A tyrosine on a strand, with hydrophobic and acidic side chains for neighbours, marked the site of interest on our target, a Streptococcus toxin of the RelE/ParE family from a type II toxin-antitoxin system.

The target sequence: MEHIEKVKEIFQRLESQTPIDYSQIASESYELFVSELDRRLLPVNCDKLLIDDKVRVYYYAYDELIVYVITHIRTDIPIITGLLVENKLQAYIIN

The starting minibinder, 90 residues long: MSKKNLTKEERKKEAKRRIRAQIFISLMKPLFENLPEEEAEKIEEKLLSGDATLEDYEKILKKFEKMAEEYEKKTGKPLKGIYFPLEGFQ

In silico complex, binder last:
Amino acid sequence: MEHIEKVKEIFQRLESQTPIDYSQIASESYELFVSELDRRLLPVNCDKLLIDDKVRVYYYAYDELIVYVITHIRTDIPIITGLLVENKLQAYIIN
Amino acid sequence: MSKKNLTKEERKKEAKRRIRAQIFISLMKPLFENLPEEEAEKIEEKLLSGDATLEDYEKILKKFEKMAEEYEKKTGKPLKGIYFPLEGFQ
Repeated sequence: MEHIEKVKEIFQRLESQTPIDYSQIASESYELFVSELDRRLLPVNCDKLLIDDKVRVYYYAYDELIVYVITHIRTDIPIITGLLVENKLQAYIIN
Repeated sequence: MSKKNLTKEERKKEAKRRIRAQIFISLMKPLFENLPEEEAEKIEEKLLSGDATLEDYEKILKKFEKMAEEYEKKTGKPLKGIYFPLEGFQ
């Protein structure tokens, strides 16, 4: 599973008592224009981190939780990792 | 907190439907922003529940198409959106 270390890192911020079964995580990735990102779900002032007009976004879902990892389109290097709970950004990591 | 007694495979399929709902909402953001906030939130909640069907998506897309046509008639400007190919997300 691509970028699993970022997924593990952000799940640690949940302080959950239930262990995460990583084999049950659903994942998909997409190439998106930056203009297609939902700004409500991004960290404030992240525009300076999104240099290219396109990014690759990985999504990971476990129960009601969604994690996204935005990467540079050419290098696949992580830029932003976000944890969404009830369609709201709960935690994030800037790389 | 309370979930139905779903198998691991069923939970994973439900989770994948939530990912696809998230992408749909992102791609259709200009159209969601043209809805009343309360209505947009209800639609997003339905889609993100993991229980949204193909018919749910078709209904929403028809609504957005009608909204875009009405917006153009009233303003003379197109209401731009990124159309969601349903075949790619089934």

That tyrosine was the target's Tyr59. Every structure and binding effect described here was computed, and none was measured. Each mutant was compared with the parent sequence, meaning the best binder up to that point.

## Mutant 1

We began in the binder's first helix, with arginine 11 to asparagine. The starting design had no reliable placement on the target, so the arginine's contacts were unknown. The mutant ranked lower, and its placement was also uncertain. Asparagine forms helices poorly, which may have been the cost.

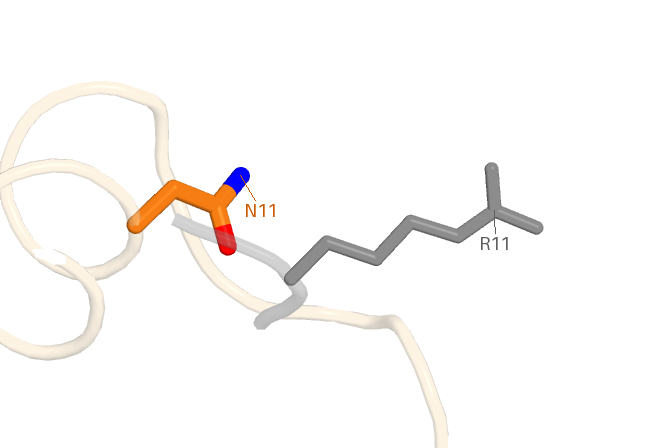
Arginine 11 to asparagine, with the old binder laid onto the new pose, the old side chain gray and the new one orange; target residues, blue in close-ups, were too distant to draw. These views use one predicted model apiece and draw its polar contacts as dashes; some don't hold up in repeat predictions, and the text doesn't count them.

## Mutant 2

Lysine 3 to serine changed a loop residue with no assignable partners. The ranking stayed about level, no clear pose emerged, and the lysine was retained.

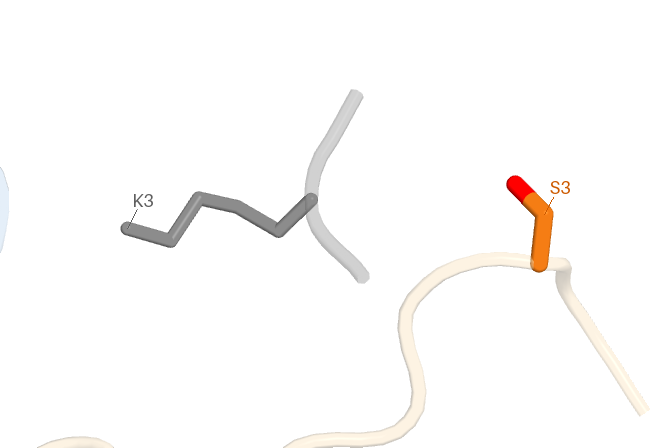
Lysine 3 to serine, with the old binder laid onto the new pose and no target residue nearby.

## Mutant 3

Back in the first helix came lysine 12 to leucine, again without known contacts. The modelled interaction got weaker. With neither complex well defined, the structures offered no explanation.

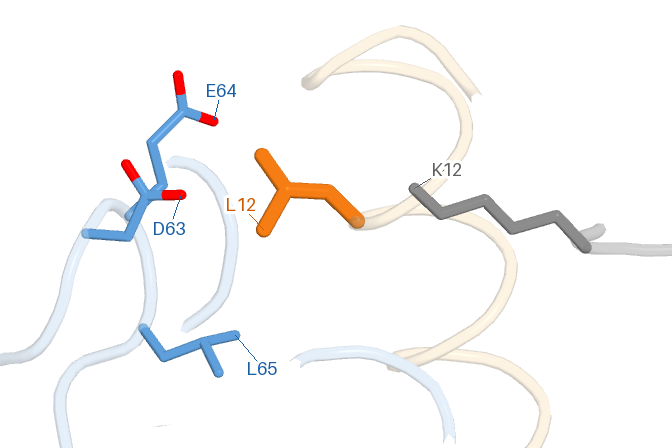
Lysine 12 to leucine, with the old binder laid onto the new pose, near target Asp63, Glu64 and Leu65.

## Mutant 4

Glutamine 22 to tyrosine replaced another first-helix residue whose contacts could not be read. This mutant ranked higher and became the parent sequence. The binder now had a defined pose, with Tyr22 resting against the target's Leu41, Ile66, Leu84 and Asn87. An aromatic ring probably covered this largely hydrophobic patch better than a flexible, polar glutamine could.

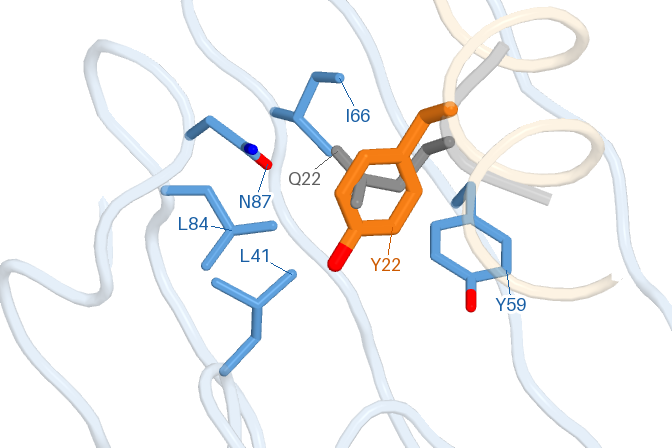
Glutamine 22 to tyrosine, among target Leu41, Tyr59, Ile66, Leu84 and Asn87.

## Mutant 5

Isoleucine 19 to methionine altered a residue one turn away, which lay against the target's Ala26, Ser27, Tyr59, Tyr60 and Ala61. The mutant was predicted to bind more weakly, and its pose became uncertain. Compact, branched isoleucine likely fitted those strands better than flexible methionine.

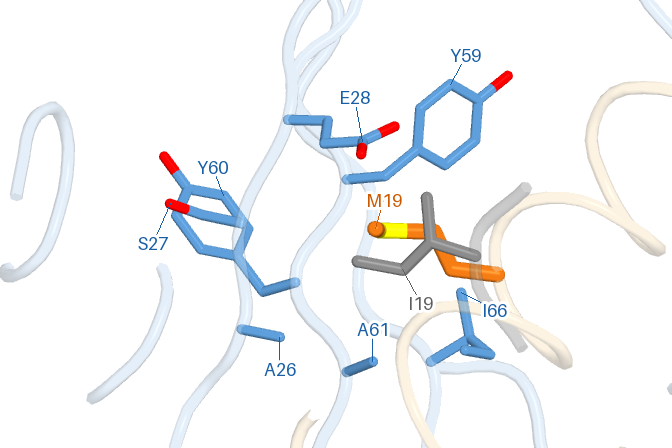
Isoleucine 19 to methionine, with target residues including Ala26, Ser27, Tyr59, Tyr60 and Ala61.

## Mutant 6

Next was arginine 18 to tryptophan, where the arginine only grazed the target's Asp63 and Ile66. The mutant ranked far lower and could not be placed reliably. The ring may have been too bulky, or the positive charge near Asp63 may have mattered.

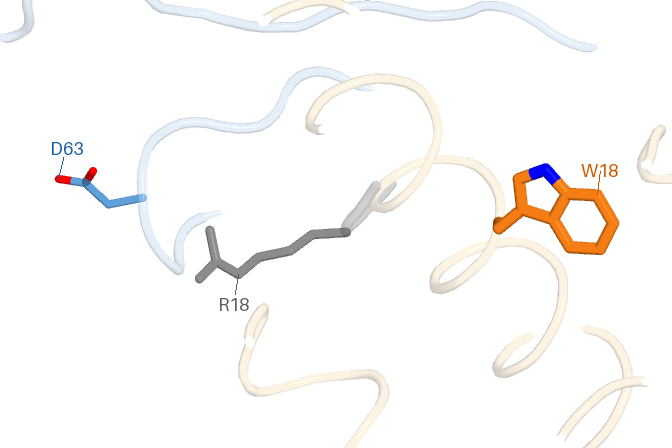
Arginine 18 to tryptophan, laid onto the parent's pose beside target Asp63.

## Mutant 7

Lysine 8 to glutamate reversed a charge early in the first helix, where the lysine formed a salt bridge with the target's Asp21 and leaned on Gln24. The modelled interaction weakened, leaving no dependable pose. Glutamate presumably turned attraction to Asp21 into repulsion.

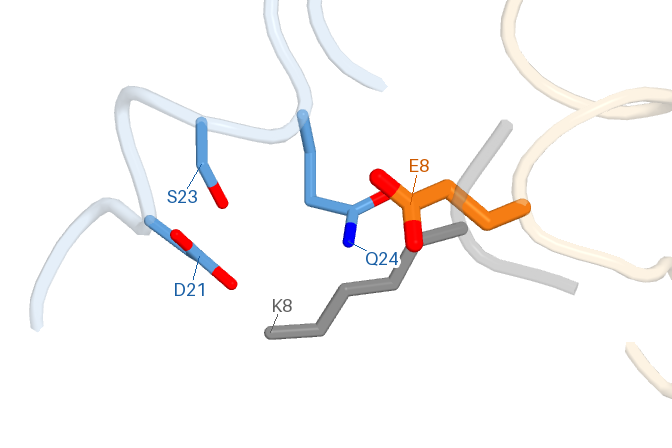
Lysine 8 to glutamate, near target Asp21, Ser23 and Gln24.

## Mutant 8

Alanine 15 to phenylalanine enlarged a helix residue that sat against the target's Ala61. Predicted binding became far weaker, and the placement was lost. There was probably no room for a ring where the helix approached the strand.

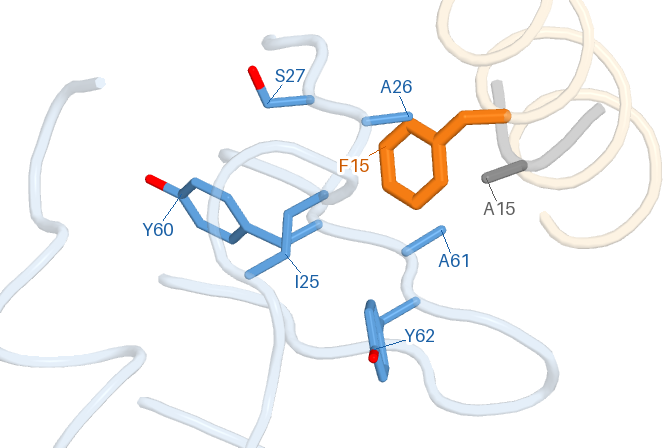
Alanine 15 to phenylalanine, laid onto the parent's pose, with target residues including Ala26, Tyr60, Ala61 and Tyr62.

## Mutant 9

Alanine 15 to leucine put an aliphatic side chain at the same contact with target Ala61. This mutant ranked far lower, with no settled pose. Two larger hydrophobic residues had now fared badly, suggesting that alanine's small size was what counted.

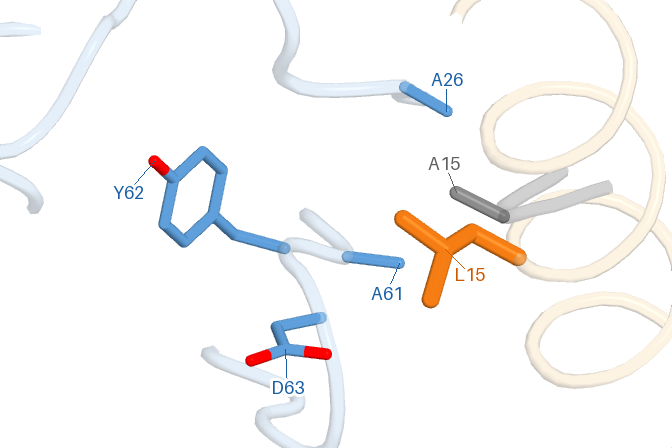
Alanine 15 to leucine, near target Ala26, Ala61, Tyr62 and Asp63.

## Mutant 10

Arginine 18 to leucine revisited the light contact with the target's Asp63 and Ile66. The modelled interaction got much weaker, and the pose was unresolved. Bulk alone could hardly explain both leucine and tryptophan; more likely, this acidic target loop favored a polar, positive neighbour.

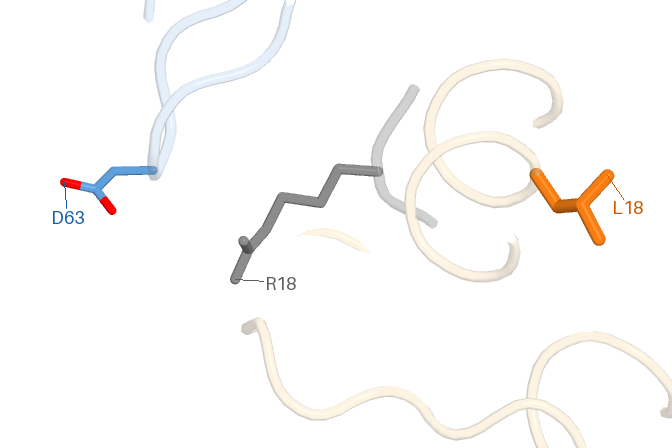
Arginine 18 to leucine, laid onto the parent's pose beside target Asp63.

## Mutant 11

Serine 26 to lysine lengthened a first-helix residue that just brushed the target's Asp38. The mutant was predicted to bind far more weakly and had no trustworthy placement. Although lysine can pair with aspartate, its long side chain may not have fitted here.

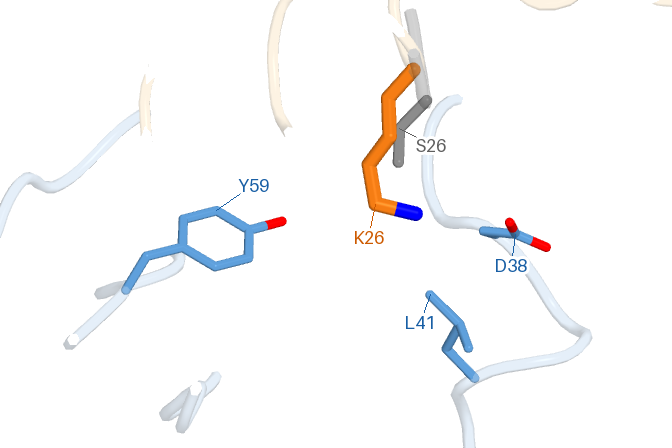
Serine 26 to lysine, near target Asp38, Leu41 and Tyr59.

## Mutant 12

Lysine 8 to asparagine put a neutral residue in place of the partner of target Asp21 and Gln24. It ranked lower, and its contacts could not be assigned. Since both neutral and acidic replacements had lost ground, removing the salt bridge seemed costly even without repulsion.

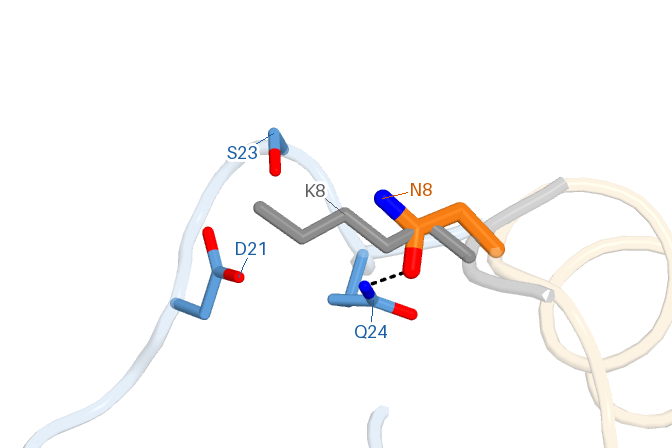
Lysine 8 to asparagine, near target Asp21, Ser23 and Gln24.

## Mutant 13

Arginine 11 to serine shortened a residue that, in this parent sequence, made only glancing contact with the target's Gln24. The mutant ranked far lower and lacked a clear pose. So faint a contact explained little, but serine, like asparagine earlier, might have destabilized the helix.

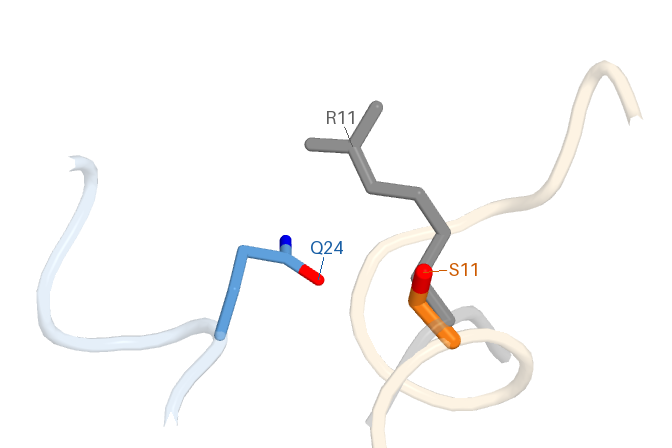
Arginine 11 to serine, beside target Gln24.

## Mutant 14

Isoleucine 23 to leucine moved the branch point of a helix side chain nestled against the target's Tyr30 and Tyr59. Predicted binding was essentially unchanged, so isoleucine stayed. Leucine kept Tyr30 and traded Tyr59 for Leu32, while the binder's Glu44 gained a salt bridge with target Arg40. This hydrophobic surface apparently accepted either shape.

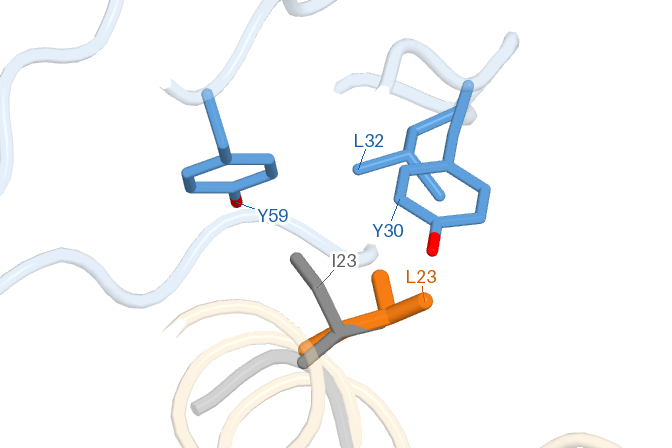
Isoleucine 23 to leucine, among target Tyr30, Leu32 and Tyr59.

## Mutant 15

Isoleucine 82 to arginine changed a binder loop residue that rested on the target's Glu36. The modelled interaction got much stronger, and this became the parent sequence. Arg82 formed a salt bridge with Glu36, hydrogen-bonded to the backbone of Glu31 and lay against Phe33. Arginine probably suited the spot because it could answer the acid's charge while still offering surface to the ring.

Elsewhere, the binder's Tyr22 gained a hydrogen bond to target Asn87, and its Ile23 and Ser26 met target Glu28 and Leu32, respectively. Binder Lys29 lost a salt bridge with target Asp38.

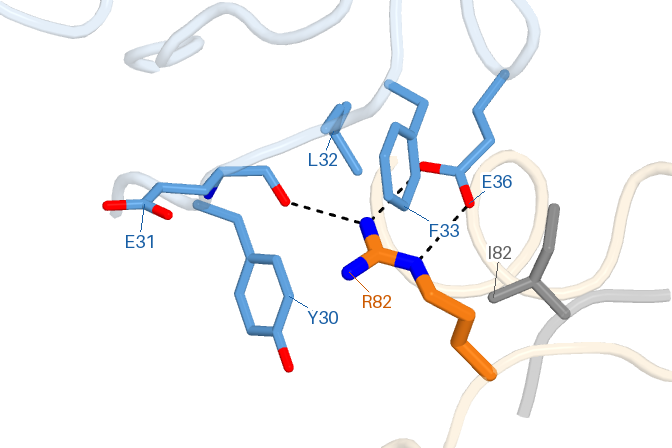
Isoleucine 82 to arginine, with target Tyr30, Glu31, Leu32, Phe33 and Glu36.

## Mutant 16

Glutamate 14 to arginine reversed the charge of a first-helix residue with no consistent target contact. The mutant was predicted to bind more tightly, and the substitution was kept. Arg14 found no lasting partner either, although the binder's Leu48 now touched target Asn87. Direct contacts did not explain the gain; a more positive binder may have better complemented this acidic target.

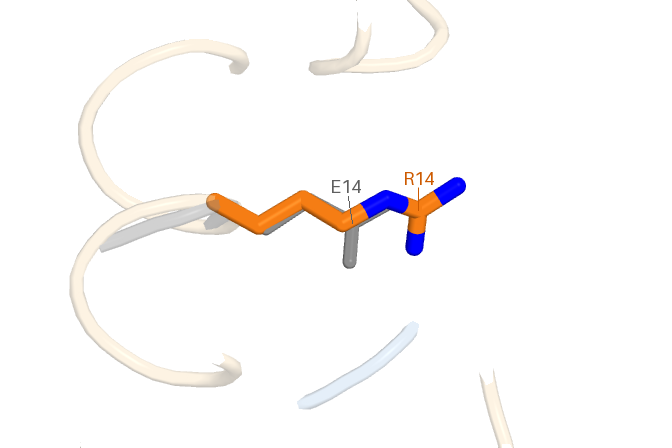
Glutamate 14 to arginine, with no target residue close enough to draw.

## What the predictions favored

The best design ranked far higher than the start and carried three substitutions: glutamine 22 to tyrosine, isoleucine 82 to arginine and glutamate 14 to arginine.

Its sequence: MSKKNLTKEERKKRAKRRIRAYIFISLMKPLFENLPEEEAEKIEEKLLSGDATLEDYEKILKKFEKMAEEYEKKTGKPLKGRYFPLEGFQ

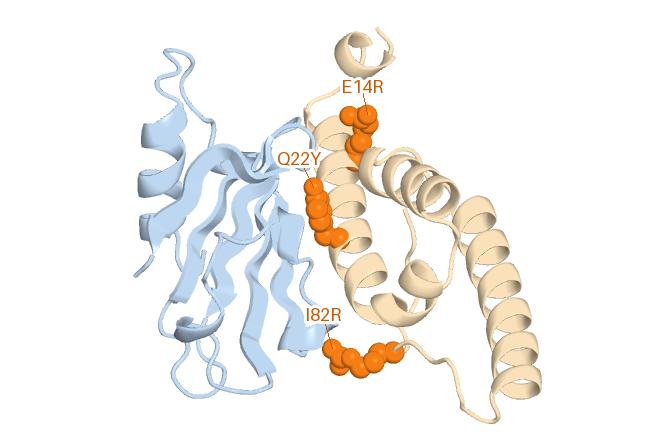
The whole final complex, with the target pale blue, the binder pale orange and the side chains that differ from the start as orange spheres.

The predictions favored a helix with a hydrophobic centre laid across the target's strands. The binder's aromatic Tyr22 covered target Leu41, Tyr59, Ile66 and Leu84, while its branched Ile19 and Ile23 also met Tyr59. Leucine served about equally well at position 23, and small residues were preferred at 15 and 26.

Around that centre, the models favored positive side chains: binder Lys8 at target Asp21, Arg18 along the backbone of target Asp63 and Glu64, and Arg82 at target Glu36. Arginine was also preferred at binder positions 11 and 14, despite little or no direct contact. The binder's Lys16 and Arg20 paired with target Glu28, and its Glu44 with target Arg40, though no substitution tested those pairs.

The changes to avoid, by these predictions, were bulk at binder position 15, lysine at 26, methionine at 19, hydrophobic replacements at 12 or 18, short polar residues at 11, and loss of the positive charge at 8.